A phenylalanine in a loop, just past a histidine and a glycine, was the most distinctive residue at this site on L-threonylcarbamoyladenylate synthase from Mucispirillum. Every complex described here was modeled, and every binding outcome is a prediction from those models rather than a measurement.

The target: MLVLKENIDNLAEVFNISARENIPLIFPTDTIYGIGASISSILANQEIYKIKKRPEHKPFPILAGSFEQAELIADFKSLNSTNYKFICENYNKYITFIIKANESLPDIFKKDNKVAVRIPNKKILCKSLLLHGFPVSATSVNESGQNFLNNISYIIRDFDKIKLFIEGCTIQNISSSIYDISGENIVKIR

The starting minibinder, 65 residues long: MKTKKEREERYFQLFMKYAFQLKEAKRSGKGVEEVIKKMRKELAENGDDFDLFMKYFLKFLRKFR

Predicted starting complex, target first:
């Protein structure tokens, strides 16, 4: 078990360890603590489904440090001008956007050719994602259908199958809103 | 369409995998040749054209600057 305090280098290094060893991690986001893995590791992301007892038809939100990084997984060119303007004006407001996926994105990360993408409102996290070089999946720290945990002590106690933890601060302390902008209209999901 | 889609998804996964491994090798100053050798072996086992794959892989890598 490795537990490091949050800073840009530690978070990027734990993302690298997760990718290299194909294991998930738990880390603080701009909303709540998340369990996730680099998208460069299919195996690590598959392990998260087992730990959460999550149905495979519910893909994880994916965090990207910038729009350019998000383009690895989401087809921003598919957005009409209204929907593009909406995400440009609102990306840092704790919102997850459902966008048409890059056609090459593996099925584990998408449903109905759509991917859930968020650019965190947390500078340290965005810089760490860019330093790592890939978006990182992130879902709530709970078994599917249960309330999420957001306290690192309880998380470490209750999620002892996880080997990698970053201890740090969350900001909003509630889950993100979700908007589907993949079609003609902006649709609030949550 | 499905076979083409499956091939493109596999290549994207390989691009992500090997882009990460090359980034790690470059940072440590060792092992780039070993990563390329491993990549060549995996492509050969799948019947892929190494030169064609590398053409698209190098294009993918430019996005990681």
């Amino acid at each position: 078990m490795l537990v490091l305090k949050e800073n840009i280098d530690n978070l990027a290094e734990v993302f690298n360890i997760s990718a290299r060893e194909n294991i998930p991690l738990i880390f603080p986001t701009d909303t709540i603590y998340g369990i996730g893995a680099s998208i460069s590791s299919i195996l690590a992301n598959q392990e998260i489904y087992k730990i959460k007892k999550r149905p495979e038809h519910k893909p994880f939100p994916i965090l990207a440090g910038s729009f350019e990084q998000a383009e690895l997984i989401a087809d921003f060119k598919s957005l009409n001008s209204t929907n593009y303007k909406f995400i440009c004006e609102n990306y840092n407001k704790y919102i997850t956007f459902i966008i048409k996926a890059n056609e090459s994105l593996p099925d584990i990360f998408k449903k109905d050719n759509k991917v859930a993408v968020r650019i965190p409102n947390k500078k340290i996290l965005c810089k760490s994602l860019l330093l790592h070089g890939f978006p990182v999946s992130a879902t709530s720290v709970n078994e599917s259908g249960q309330n999420f945990l957001n306290n690192i002590s309880y998380i470490i106690r209750d999620f002892d199958k996880i080997k990698l933890f970053i201890e740090g601060c969350t900001i909003q302390n509630i889950s993100s809103s979700i908007y589907d902008i993949s079609g003609e209209n902006i649709v609030k999901i949550r | 369409m499905k076979t083409k889609k499956e091939r493109e998804e596999r290549y994207f996964q390989l691009f992500m995998k090997y882009a990460f491994q090359l980034k790690e090798a470059k940072r440590s100053g060792k092992g780039v040749e070993e990563v390329i050798k491993k990549m060549r072996k995996e492509l050969a086992e799948n019947g892929d054209d190494f030169d064609l794959f590398m053409k698209y892989f190098l294009k993918f890598l430019r996005k990681f600057r």

Each candidate was made by editing the running best, initially this starting design, which had no convincing placement on the target.

## Candidate 1

Taken together, glutamine in place of Glu9, tyrosine in place of Arg10, arginine in place of Lys23 and methionine in place of Phe60 appeared to favor predicted binding. A defined interface emerged. Gln9, on the first helix, lay against target Ser104 and hydrogen-bonded to Asp107 and the Leu105 backbone; Asp107 might have repelled the original glutamate. Arg23 hydrogen-bonded to the backbone of target Leu131 and His132, while Tyr10 and Met60 made no lasting contact. No edit could be credited alone, and all four were carried forward.

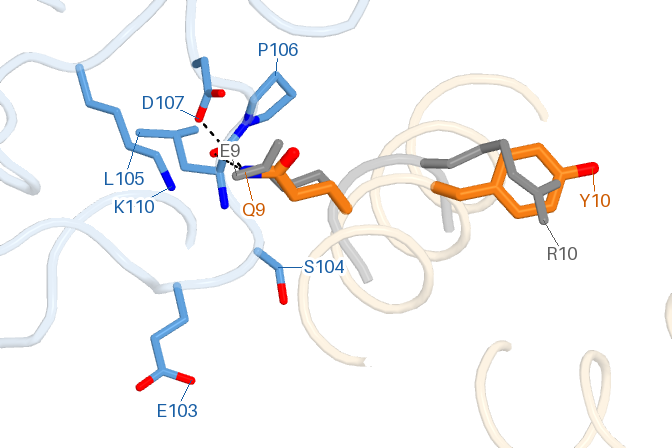
Glutamine in place of Glu9 and tyrosine in place of Arg10, with target Ser104 and Asp107; old side chains are gray, new ones orange and target residues blue. The close-ups each come from a single predicted structure, whose polar contacts are dashed; a bond that most other predictions lack is treated as absent in the text.

## Candidate 2

Against the running best, isoleucine in place of Ala19 was predicted to make a far poorer binder. The alanine, on the first helix, had only grazed target Phe134, yet with isoleucine the binder had no reliable placement. There was probably too little room for a bulky, branched side chain.

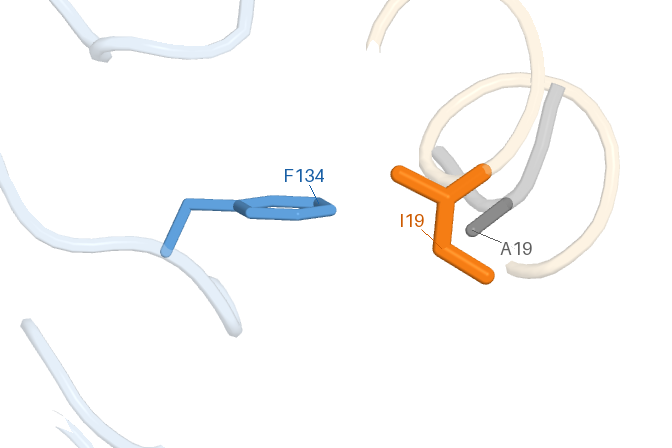
Isoleucine in place of Ala19, laid onto the earlier pose, with target Phe134.

## Candidate 3

Aspartate in place of Glu8, histidine in place of Phe20, lysine in place of Arg23 and leucine in place of Phe64 were likely a setback for predicted binding. Phe20 had covered target Asn16, Ala19, Arg20, His132 and Phe134; the smaller, more polar histidine kept only the first two. Lys23 preserved the backbone hydrogen bonds, but Leu64 traded target Glu71 for Phe134, and Gln9 exchanged its hydrogen bonds for one to the target's Glu103 backbone.

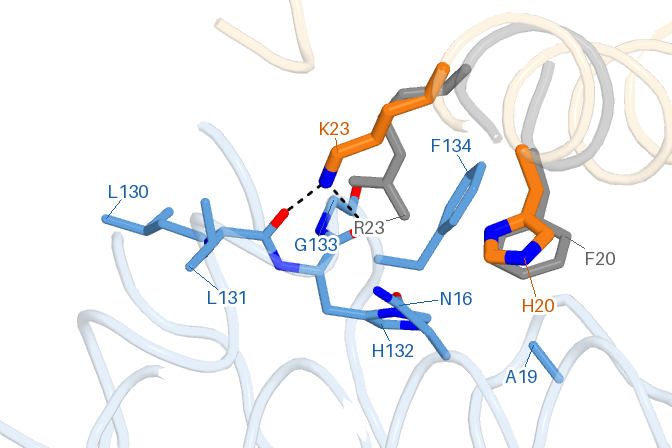
Histidine in place of Phe20 and lysine in place of Arg23, with target Asn16, Ala19 and His132.

## Candidate 4

Glutamate in place of Lys5, tryptophan in place of Phe12, phenylalanine in place of Ala19 and asparagine in place of Arg23 probably impaired binding severely, by prediction. No dependable complex formed. Phe12 had nestled against target Leu72, Ser104, Leu105 and Pro106, where tryptophan may have been too large, though crowding at binder position 19 could have sufficed.

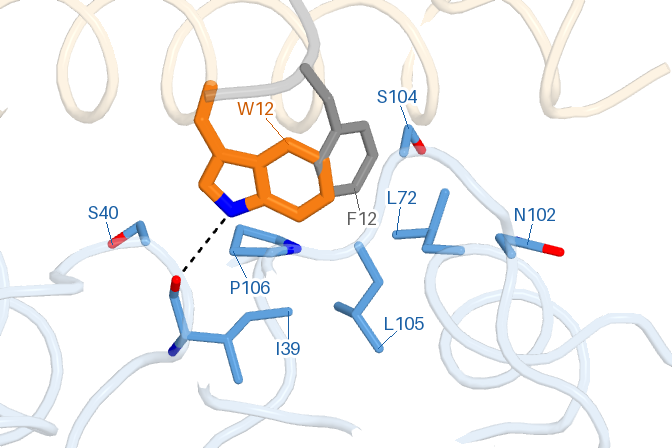
Tryptophan in place of Phe12, with target Leu72, Leu105 and Pro106.

## Candidate 5

Alanine in place of Phe15, with glutamine in place of both Met16 and Phe20, was a large predicted loss for binding. Met16 had rested on target Ile39, Ser40, Pro106 and Phe134. The binder no longer settled anywhere convincingly, presumably because its first helix had shed so much hydrophobic surface.

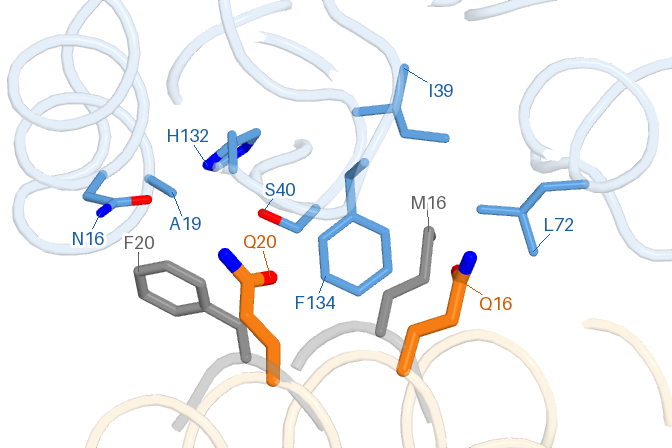
Glutamine in place of Met16 and Phe20, laid onto the earlier pose, with target Ile39, His132 and Phe134.

## Candidate 6

As a set, leucine in place of Gln9, serine in place of Phe12, proline in place of Phe15 and leucine in place of Phe64 appeared to strongly disfavor modeled binding. The placement became uncertain. Leucine could not supply Gln9's side-chain hydrogen bonds, serine lacked Phe12's ring, and proline may have distorted the helix.

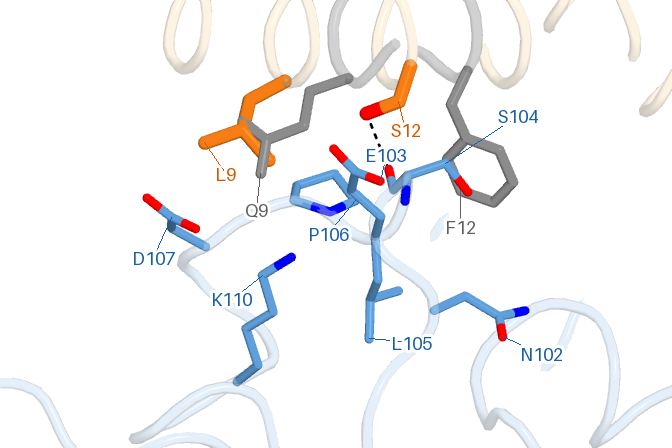
Leucine in place of Gln9 and serine in place of Phe12, with target Ser104, Leu105 and Asp107.

## Candidate 7

Arginine in place of Lys5, lysine in place of Glu8 and asparagine in place of both Met16 and Phe20 were predicted to leave the binder far poorer than the running best. Again it found no clear seat. Turning two hydrophobic partners of target Phe134 polar was a plausible cause, though not an isolated one.

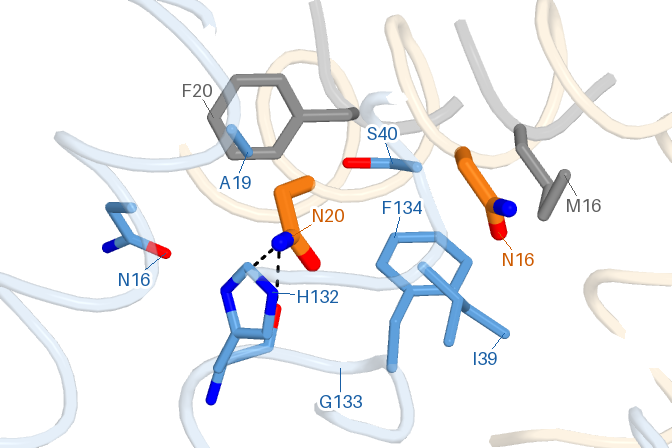
Asparagine in place of Met16 and Phe20, with target Ile39, Ser40 and Phe134.

## Candidate 8

Alanine in place of Glu8 was likely a large improvement in predicted binding. The glutamate had sat near target Glu103, so removing its charge probably relieved repulsion. Ala8 tucked against target Ser104, and binder Lys5 now lay along target Glu103 and formed a salt bridge with Asp107. The edit was kept.

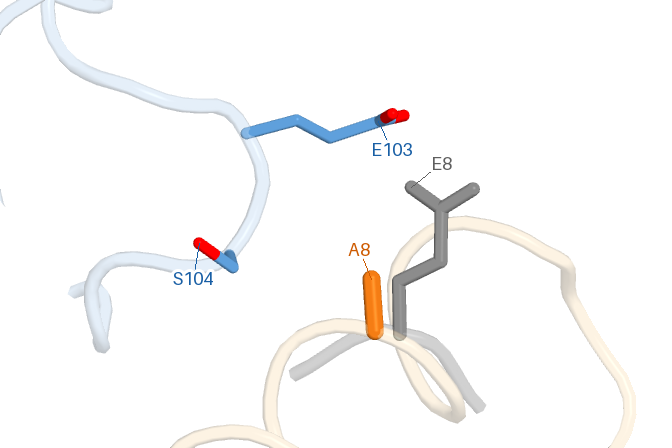
Alanine in place of Glu8, with target Glu103 and Ser104.

## Candidate 9

Proline in place of Arg65 probably improved binding in the model. The terminal arginine had merely brushed target Glu68, and proline held no contact, so local contacts did not explain the gain. Elsewhere, binder Arg23 gave up a hydrogen bond to target Asn16 and engaged Gly133 and Phe134. Pro65 joined the running best.

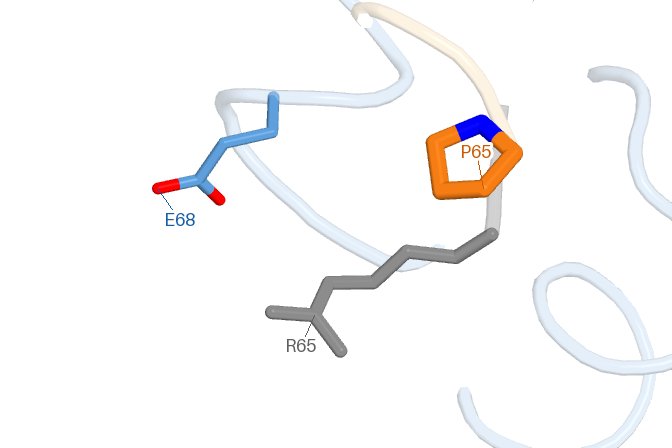
Proline in place of Arg65, with target Glu68.

## Candidate 10

Glutamine in place of Met16, valine in place of Ala19, asparagine in place of Phe20 and isoleucine in place of Phe64 were a heavy loss for computed binding. Although Val19 pressed on target Phe134, Gln16 lost target Ile39, Asn20 only skimmed target His132, and Ile64 lost target Glu71. Thinner packing at several points may have added up.

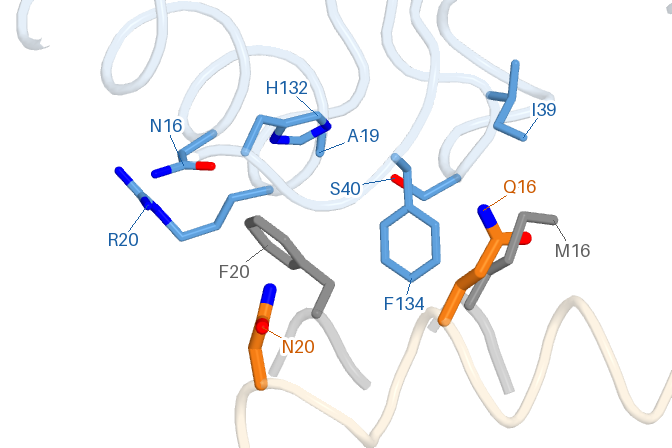
Glutamine in place of Met16 and asparagine in place of Phe20, with target Ile39, Ser40 and His132.

## Candidate 11

Together, leucine in place of Met16, arginine in place of Ala19, glutamate in place of Phe20 and leucine in place of Phe64 appeared to sharply disfavor predicted binding. No credible arrangement survived. The largely hydrophobic patch around target Phe134 probably suited the two new charges poorly.

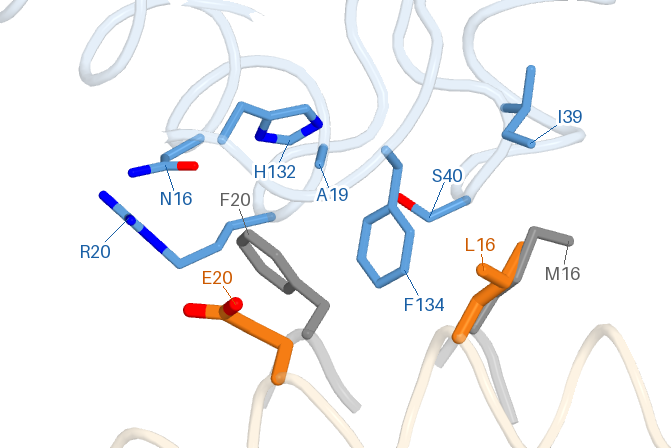
Leucine in place of Met16 and glutamate in place of Phe20, with target Arg20, Ile39 and Phe134.

## Candidate 12

Aspartate in place of Glu24, leucine in place of Lys63 and isoleucine in place of Phe64 were predicted to give a much poorer binder than the running best. Glu24's salt bridge to target Arg20 vanished, aspartate presumably being too short. Leu63 settled on target Leu72, while position 64 left target Glu71 and Leu72 for Phe134.

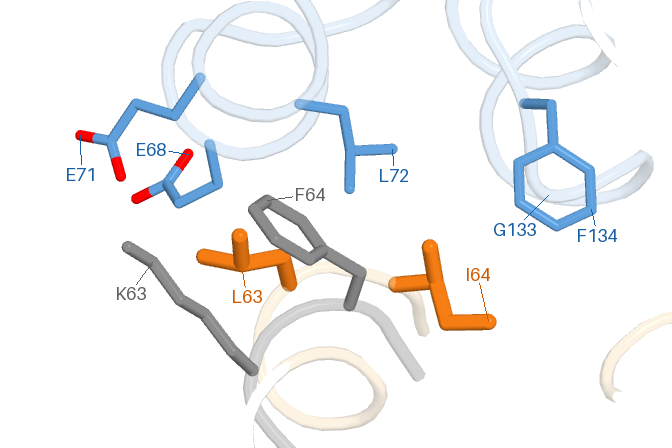
Leucine in place of Lys63 and isoleucine in place of Phe64, with target Glu71, Leu72 and Phe134.

## Candidate 13

Asparagine in place of Phe20, alanine in place of Ser28 and lysine in place of Arg62 were likely an improvement in modeled binding. Only Asn20 steadily touched the target, exchanging the ring's broad packing for a hydrogen bond to Ser40 and contact with Phe134. Binder Phe15 and Ala19 closed on target Phe134, and Lys63 formed a salt bridge with target Glu71. The earlier candidates carrying Asn20 had also replaced Met16, suggesting that asparagine needed this hydrophobic neighbor. All three edits were retained.

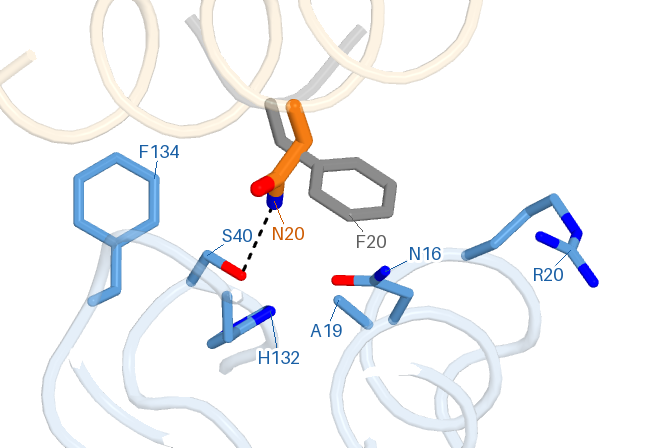
Asparagine in place of Phe20, with target Ser40 and Phe134.

## Candidate 14

Valine in place of Ala19 probably impaired predicted binding. It met target Phe134 just as alanine had, but binder Lys63 lost its salt bridge and Arg23 shifted from target Gly133 toward His132. Even this modest bulk may have nudged the binder out of position.

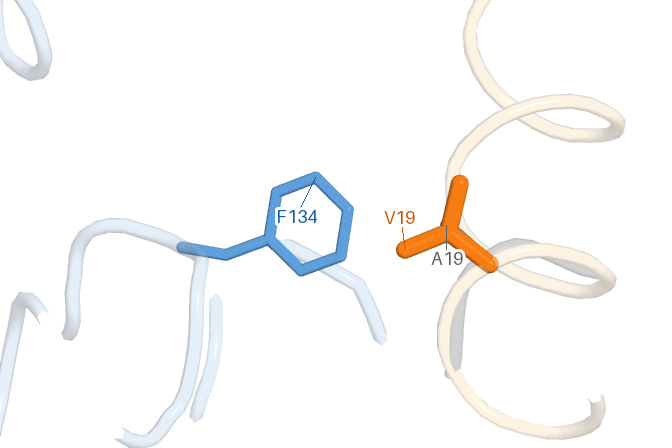
Valine in place of Ala19, with target Phe134.

## Candidate 15

Phenylalanine in place of Lys5, isoleucine in place of Gln13 and valine in place of Phe64 were a large predicted loss for binding. Ile13 gained target Ile42, and Val64 reached target Gly133 and Phe134, but the salt bridges to target Asp107 and Glu71 disappeared. The added packing apparently could not compensate.

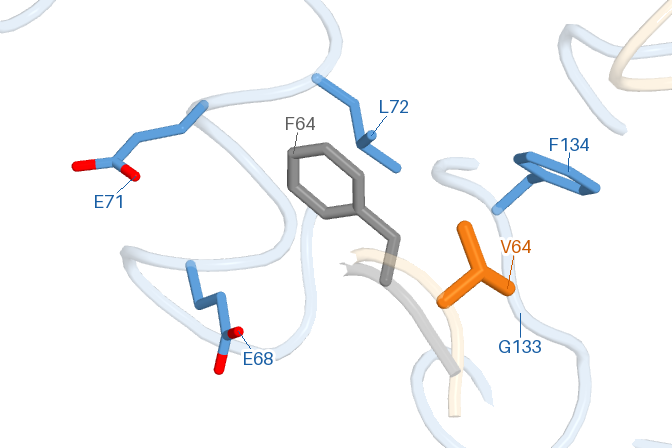
Valine in place of Phe64, with target Glu71, Leu72 and Phe134.

## What the predictions favored

Candidate 13 was the best overall, with a confidently modeled interface and far better predicted binding than the start.

Its sequence: MKTKKERAQYYFQLFMKYANQLREAKRAGKGVEEVIKKMRKELAENGDDFDLFMKYFLKMLKKFP

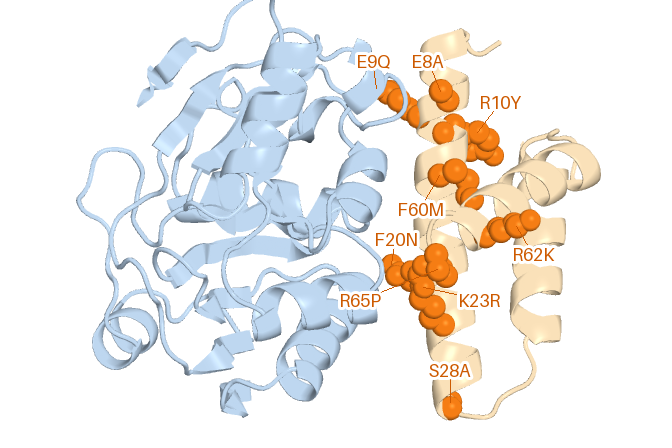
The final complex, with the target pale blue, the binder pale orange and side chains that differ from the start as orange spheres.

The predictions favored a hydrophobic face on the binder's first helix: Phe12 against target Leu72 and the Ser104–Pro106 loop, and Phe15, Met16 and a small Ala19 around target Phe134. With Met16 present, position 20 could be an asparagine bonded to target Ser40. Near the binder's end, aromatic Phe64 covered target Glu71 and Leu72.

Around this core they favored complementary polar groups: binder Lys5 and Gln9 for target Asp107, a long acidic Glu24 for target Arg20, and Lys63 for target Glu71. Binder Arg23 lay along the target's Phe134 loop.

The clearest things to avoid were negative charge at binder position 8, where alanine did well, and bulk at position 19. Every candidate replacing Phe12, Met16 or Phe64 also fared worse, though always alongside other edits.